# Substitutions in a nanobody designed against a Bradyrhizobium DUF2513 protein

The target, a DUF2513 domain-containing protein from Bradyrhizobium, is modelled with this sequence: MKRNLDLIRRMMQALEQNSDLNGRSSHSCYASELFELPDHSDDELAYNLMQILDEGWLEGEYVEVSGNFIVKRLTADGHDFIDSTKDPDRWEKAKSMAKTASGESLRFVLEAAKGLARAELAKWMGGMLP

The starting nanobody is: EVQLVESGGGLVQAGGSLRLSCAASGFTLSDKSVYWYRQAPGKEREWVAAILKSGSTGYADSVKGRFTISRDNSKNTVYLQMNSLKPEDTAVYYCNVILRHYYGPPERYWGQGTQVTVSS

Co-folded model of the target and the binder:
């Protein structure tokens, strides 16, 4: 099963809107319970949620024996991803840069998005991308 | 005494229609997300459609535009209207909910399934 970068972005945005993920308690759930994304199966959502966990963007774990997740909150790095990819044009550019450089590494997409944001602030001066 | 019962399956010619029902007893469906799955002989179970507790609906690409999921809370029932049926839609169809308990993880409950057979 392949990573879906656009889905991961939508999933991260949905996690930010979930007020239950405040770090005060753990929540046991299936991936399909966390997201208002009815066109995606639980299997697809679970696979991409594991990618989010692997990056350290969400504090939580996958429970292999039952196939559900235990989740607590977004991490600082998770919020950085959301903030850096908020602009759709920056998101598309970051994906294109990451695809050229590394295939589809989530870490590279994040670093590309951060680089583009810094370049916007510095009026696109060279040497600012990761 | 939680139970899900699928019904409405049968034999139909290609191009035909069927409406499947998923009726719940022992709990209320109105505040639950309900999922339809199918399994053809020798194949893995495949997600088909969902109606979320919010009322939002979603479909697998293979059925989008042909199948419609709906809910009738007065009958504690969810429906799957299947139009323009194809031989590849032949499968046992199951409905499924996730129920939450005070103790332990959430649990998936499955119905026993209803057979749909589409002849060419």
């Amino acid at each position: 099963m392949k990573r879906n970068l656009d889905l991961i972005r939508r999933m991260m945005q949905a996690l930010e809107q979930n007020s239950d993920l405040n770090g005060r308690s753990s929540h046991s759930c299936y991936a399909s319970e966390l997201f208002e994304l009815p066109d995606h199966s639980d299997d697809e959502l679970a696979y991409n949620l594991m990618q989010i966990l692997d990056e350290g963007w969400l504090e939580g774990e996958y429970v292999e024996v039952s196939g559900n997740f235990i989740v607590k909150r977004l991490t600082a790095d998770g919020h950085d991803f959301i903030d850096s990819t908020k602009d759709p044009d920056r998101w598309e550019k970051a994906k294109s840069m990451a695809k050229t450089a590394s295939g589809e590494s989530l870490r590279f997409v994040l670093e590309a998005a951060k680089g583009l944001a810094r370049a916007e602030l510095a009026k696109w001066m060279g040497g600012m991308l990761p | 005494e939680v139970q899900l019962v699928e019904s409405g399956g049968g034999l139909v010619q290609a191009g035909g229609s069927l409406r499947l029902s998923c009726a719940a007893s022992g709990f209320t469906l109105s505040d639950k997300s309900v999922y339809w799955y199918r399994q053809a002989p020798g194949k893995e179970r495949e997600w088909v459609a969902a109606i979320l507790k919010s009322g939002s609906t979603g479909y697998a690409d293979s059925v989008k535009g042909r199948f419609t999921i709906s809910r009738d809370n007065s009958k504690n029932t969810v429906y799957l209207q299947m139009n323009s049926l194809k031989p590849e839609d032949t499968a046992v169809y199951y409905c499924n909910v996730i129920l939450r308990h005070y103790y332990g993880p959430p649990e998936r409950y499955w119905g026993q399934g209803t057979q749909v057979t589409v002849s060419s």

The site runs from the target's strand residues Ser28 and Cys29, past Tyr30 and the helical Ser32 and Glu33, through a loop spanning Phe35 to Ser41, to the helical Asp42. Strand residue Asn68 lies nearby. Glu33, Glu36, Asp39 and Asp42 make the surface acidic.

All structures here are predicted, and every outcome is computed from them rather than measured. Numbering is sequential along each chain and follows no antibody scheme. Each mutant is made from and compared with the baseline, the best design so far.

## Y35T and S54H

The binder's Tyr35, in CDR1, rests against the target's Ser32, while Ser54, in CDR2, hydrogen-bonds to the target's Glu36. The mutant scores far below the baseline and has no reliable docked structure. Threonine may fall short of Ser32, or histidine may fit poorly beside Glu36, but the effects cannot be separated.

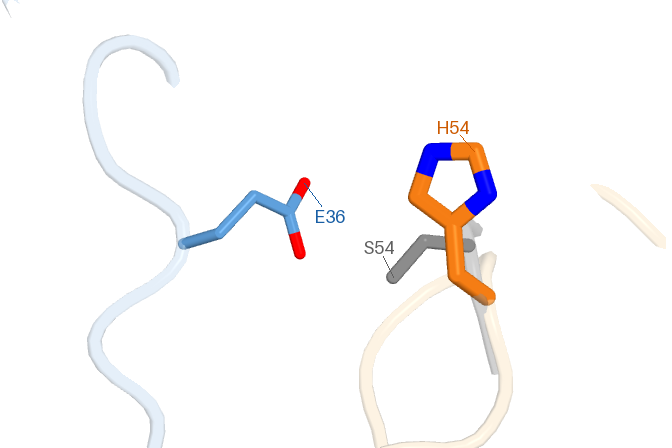
S54H beside Glu36, with the old side chain gray, the new one orange and target residues blue. These views use one predicted model apiece and draw its polar contacts as dashes; a bond that most other predictions lack is treated as absent in the text.

## P106M

Pro106 of the binder's CDR3 lies against the target's Ser28 and Tyr30. Methionine here is predicted to weaken binding greatly, and the placement of the nanobody becomes uncertain. Proline restricts the backbone and offers a compact ring for packing, so a long, flexible replacement may unsettle the loop.

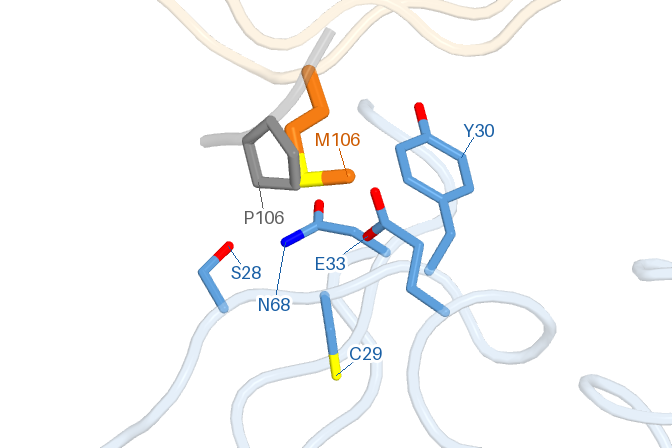
P106M with target residues Ser28, Cys29, Tyr30, Glu33 and Asn68.

## T57W and P106M

Here the same replacement of Pro106 is paired with tryptophan at CDR2's Thr57, which only grazes the target's Pro38 and Asp39. The mutant is far less likely to bind, by the model, and again lacks a dependable pose. P106M alone could account for this, so all that can be said of tryptophan is that it provides no rescue.

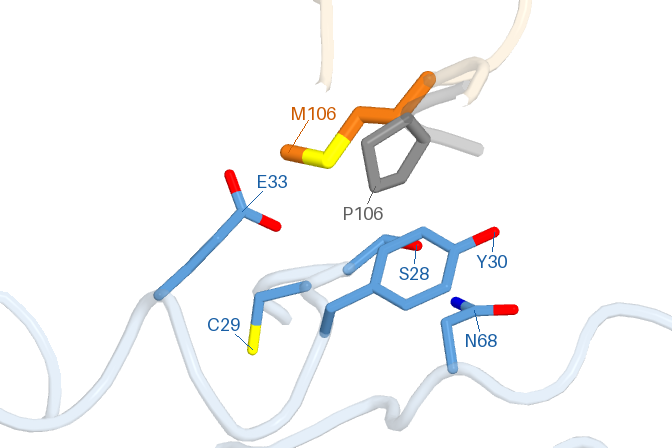
P106M near the target's Ser28, Cys29, Tyr30, Glu33 and Asn68, with the mutant superposed on the baseline pose.

## L52Y and S56T

In CDR2, Leu52 packs against the target's Glu36 and Pro38, and Ser56 hydrogen-bonds to Glu36. Together the substitutions are predicted to destabilize the complex severely, and no clear binding geometry emerges. Tyrosine may be too bulky for the space against the target loop, though threonine's added methyl group could also contribute.

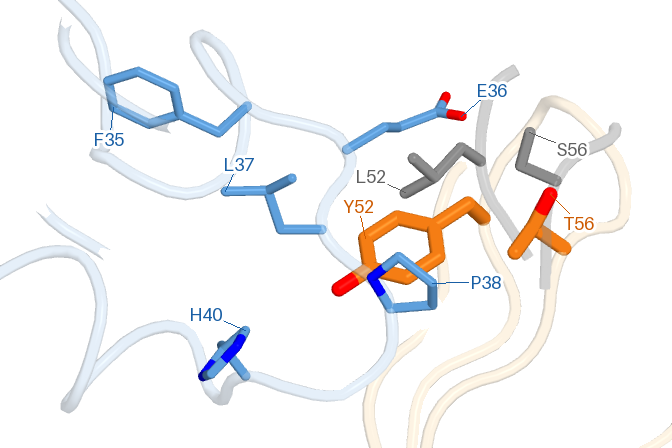
L52Y and S56T beside target residues Phe35, Glu36, Leu37, Pro38 and His40.

## S56H and P105R

This mutant replaces Ser56, a hydrogen-bond partner of the target's Glu36, and CDR3's Pro105, which brushes the target's Ser28 and Asn68. Predicted affinity is higher, and both substitutions enter the baseline. His56 keeps the hydrogen bond to Glu36, while Arg105 makes only marginal contact with the target's Ser66. Added positive charge may suit the acidic surface, but the contacts do not show which substitution is responsible.

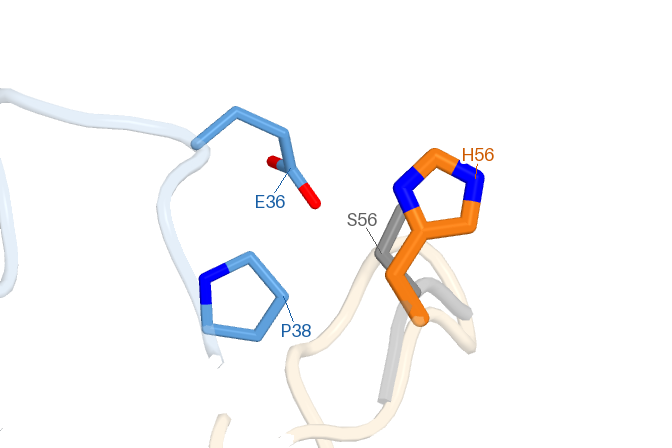
S56H with the target's Glu36 and Pro38.

## G58T

Gly58, in CDR2, makes glancing contact with the target's Pro38 and Asp39. With threonine, the design scores far below the baseline and cannot be placed with confidence. The backbone of the neighbouring binder residue Tyr59 hydrogen-bonds to Asp39, so a branched side chain may obstruct a close approach between the chains.

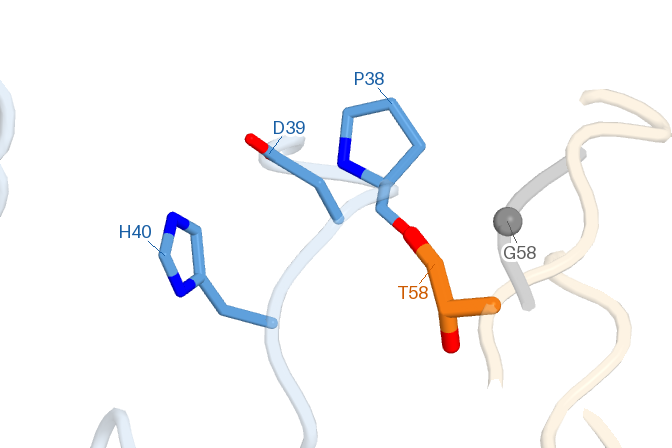
G58T next to the target's Pro38, Asp39 and His40.

## A50S

The binder's Ala50, also in CDR2, lightly touches the target's Pro38. Serine is predicted to strengthen binding and is carried forward alongside His56 and Arg105. Ser50 meets Pro38 just as lightly, so its contacts leave the gain unexplained.

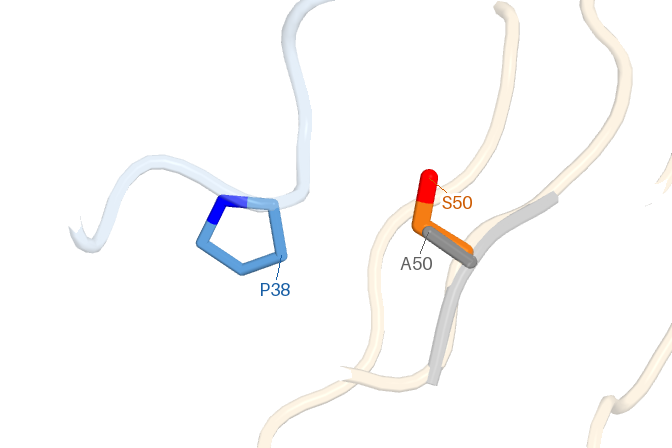
A50S beside the target's Pro38.

## G58L and R100Q

Gly58, close to the target's Pro38 and Asp39, changes together with CDR3's Arg100, which forms a salt bridge with the target's Glu33 and hydrogen-bonds to the Ser28 backbone. Predicted affinity is much lower, and the modelled arrangement is unreliable. Leucine may crowd position 58, as threonine seemed to, and neutral glutamine cannot form the salt bridge. Either could suffice.

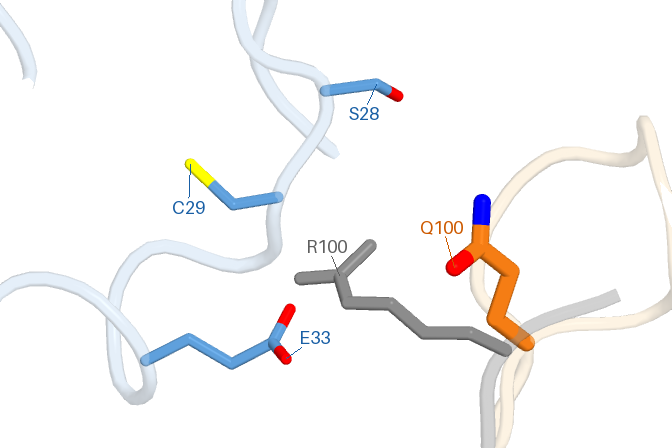
R100Q near the target's Ser28, Cys29 and Glu33, with the mutant overlaid on the baseline pose.

## I98R and P106S

Within CDR3, Ile98 contacts the target's Tyr30 and Glu33, while Pro106 now lies along Ser28, Cys29 and Tyr30. The mutant scores far below the baseline, with no trustworthy pose. Although arginine might seem a natural partner for Glu33, the pair removes compact nonpolar packing around Tyr30 and may loosen the loop.

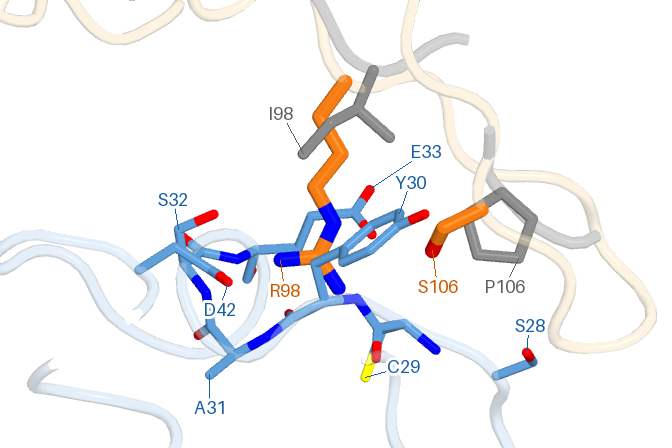
I98R and P106S against the target's Ser28 to Glu33 and Asp42, with the mutant superposed on the baseline pose.

## Y35L and R108S

In the current baseline, Tyr35 both touches and hydrogen-bonds to the target's Ser32. CDR3's Arg108 lies against the target's Tyr30 and Asp42, forming a salt bridge with the latter. Replacing both makes the nanobody much less likely to bind, by the model, and leaves its docking unresolved. Leucine lacks the hydroxyl and serine lacks the charge and reach, but their shares of the loss are unknown.

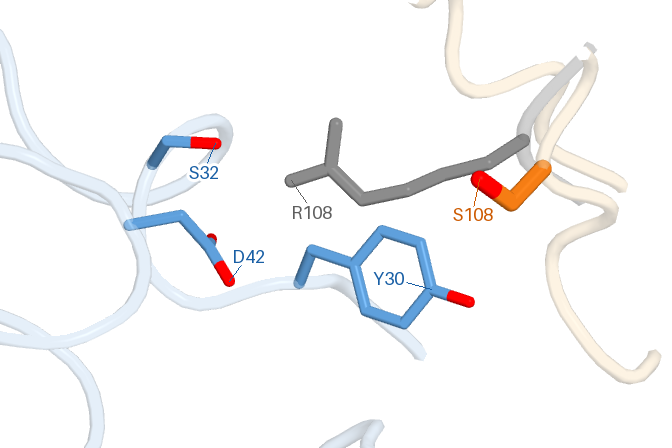
R108S with target residues Tyr30, Ser32 and Asp42.

## S54N

Ser54, which hydrogen-bonds to the target's Glu36, is now changed alone. Asparagine is predicted to destabilize the complex greatly, and no credible pose remains. An amide can also donate hydrogen bonds, so the position probably depends on the particular size and geometry of serine.

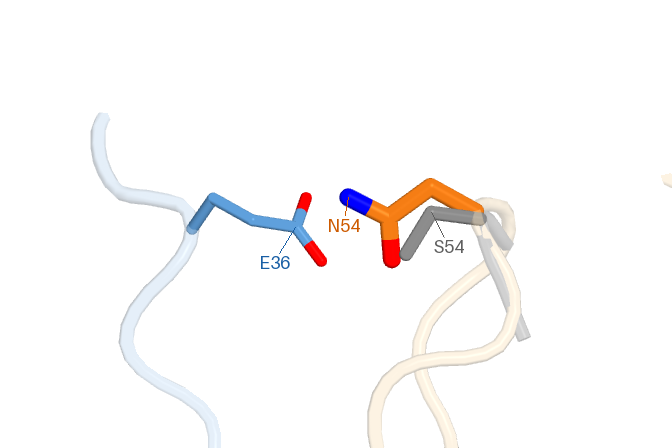
S54N near the target's Glu36, with the mutant overlaid on the baseline pose.

## Y35I and R100S

These substitutions replace Tyr35, the partner of the target's Ser32, and Arg100, which engages Glu33 and the Ser28 backbone. Predicted affinity is far lower, and the model finds no convincing orientation. Lost polar interactions are a plausible cause, although neither position is tested alone.

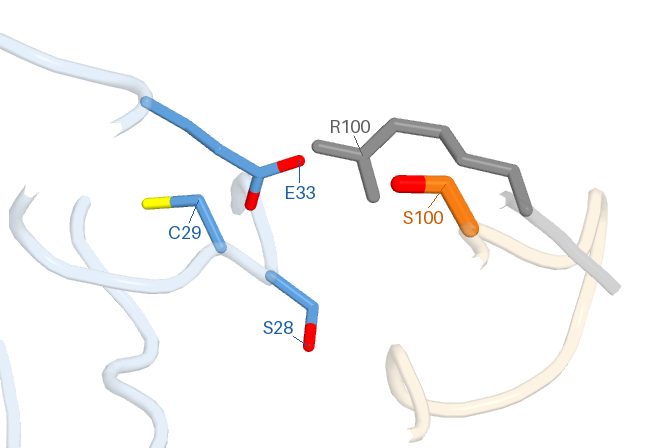
R100S with the target's Ser28, Cys29 and Glu33.

## I98A

Ile98, which packs against the target's Tyr30 and Glu33, is shortened to alanine. The predicted weakening of binding is large. Ala98 scarcely reaches Tyr30, and the binder's framework also loses contacts: Trp47 leaves the target's His40, and Lys64 no longer forms its salt bridge with Asp39. Isoleucine's bulk therefore appears to help seat the whole nanobody.

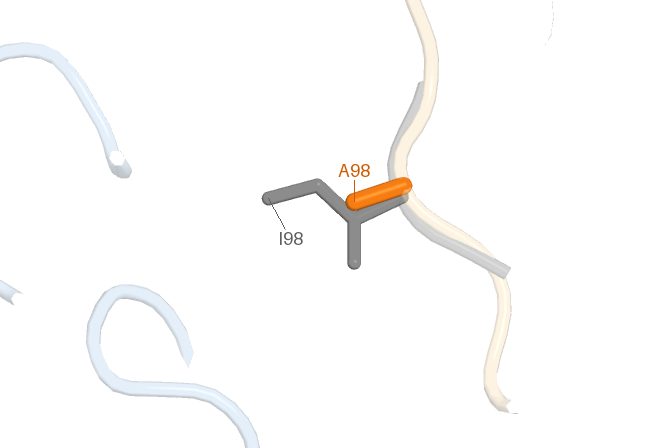
I98A with the baseline binder superposed on the mutant pose, where no target residue is close enough to be drawn.

## S54R

Ser54, hydrogen-bonded to the target's Glu36, is replaced by a positively charged residue. The mutant scores below the baseline, though less drastically than S54N. Arg54 only skims Glu36, forming no salt bridge, and the binder's Trp47 loses contact with the target's His40. Opposite charge apparently cannot make up for a well-placed hydroxyl.

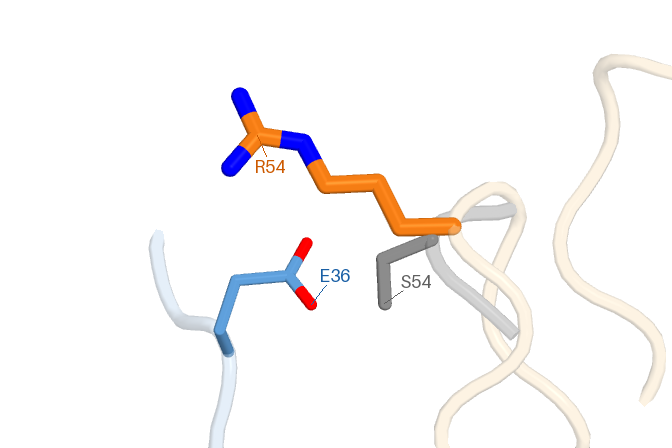
S54R beside the target's Glu36.

## H56G

His56, also hydrogen-bonded to the target's Glu36, loses its side chain. Predicted affinity is essentially unchanged, and the baseline keeps histidine. Gly56 gives up the hydrogen bond and merely grazes the target's Pro38, suggesting that this bond is dispensable. That hints at Arg105 as the source of the earlier gain, although P105R is never tested alone.

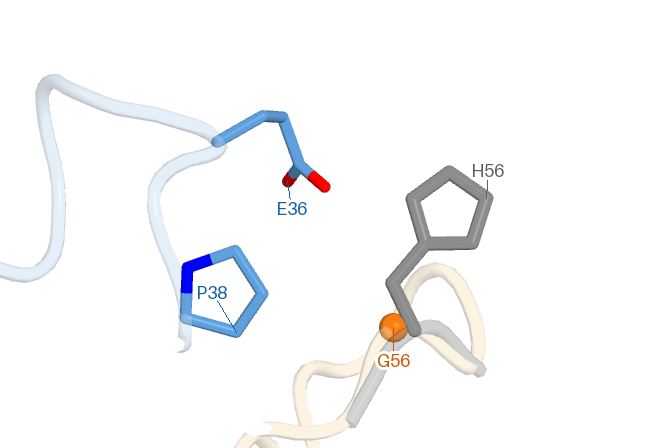
H56G with the target's Glu36 and Pro38.

## What the target wants from a binder

The best design combines A50S, S56H and P105R. It scores above the starting nanobody, and its predicted interface is moderately confident. Its sequence is: EVQLVESGGGLVQAGGSLRLSCAASGFTLSDKSVYWYRQAPGKEREWVASILKSGHTGYADSVKGRFTISRDNSKNTVYLQMNSLKPEDTAVYYCNVILRHYYGRPERYWGQGTQVTVSS

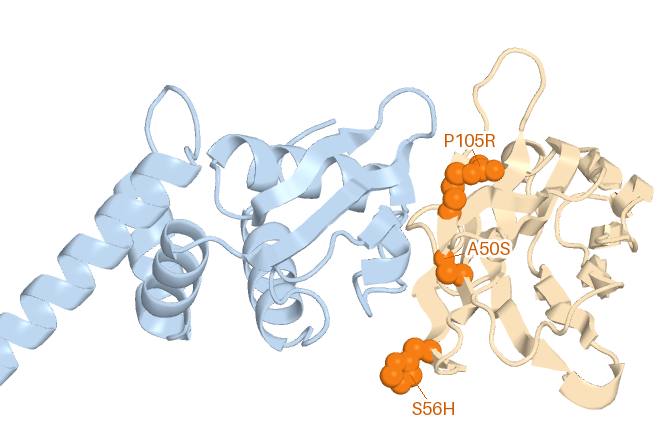
The final complex, with the target pale blue, the binder pale orange and side chains that differ from the start as orange spheres.

The predictions favor compact nonpolar packing around the target's Tyr30, supplied by the binder's Ile98 and Pro106. Along the target loop, they favor a small hydroxyl at binder position 54 for Glu36, glycine at 58, and serine over alanine at 50. Position 56 is more permissive, accepting histidine or glycine.

The modelled interface also uses positive side chains to meet the target's acids: Arg100 with Glu33, Lys64 with Asp39 and Arg108 with Asp42. Tyr35 engages the target's Ser32, Leu52 and Trp47 cover Pro38, and the Tyr59 backbone bonds to Asp39. These are sensible to retain, although they are changed only in pairs or not at all.

The predictions disfavor trimming Ile98, replacing Pro106, adding bulk at Gly58, and exchanging Ser54 for a larger residue, even one whose charge complements the target.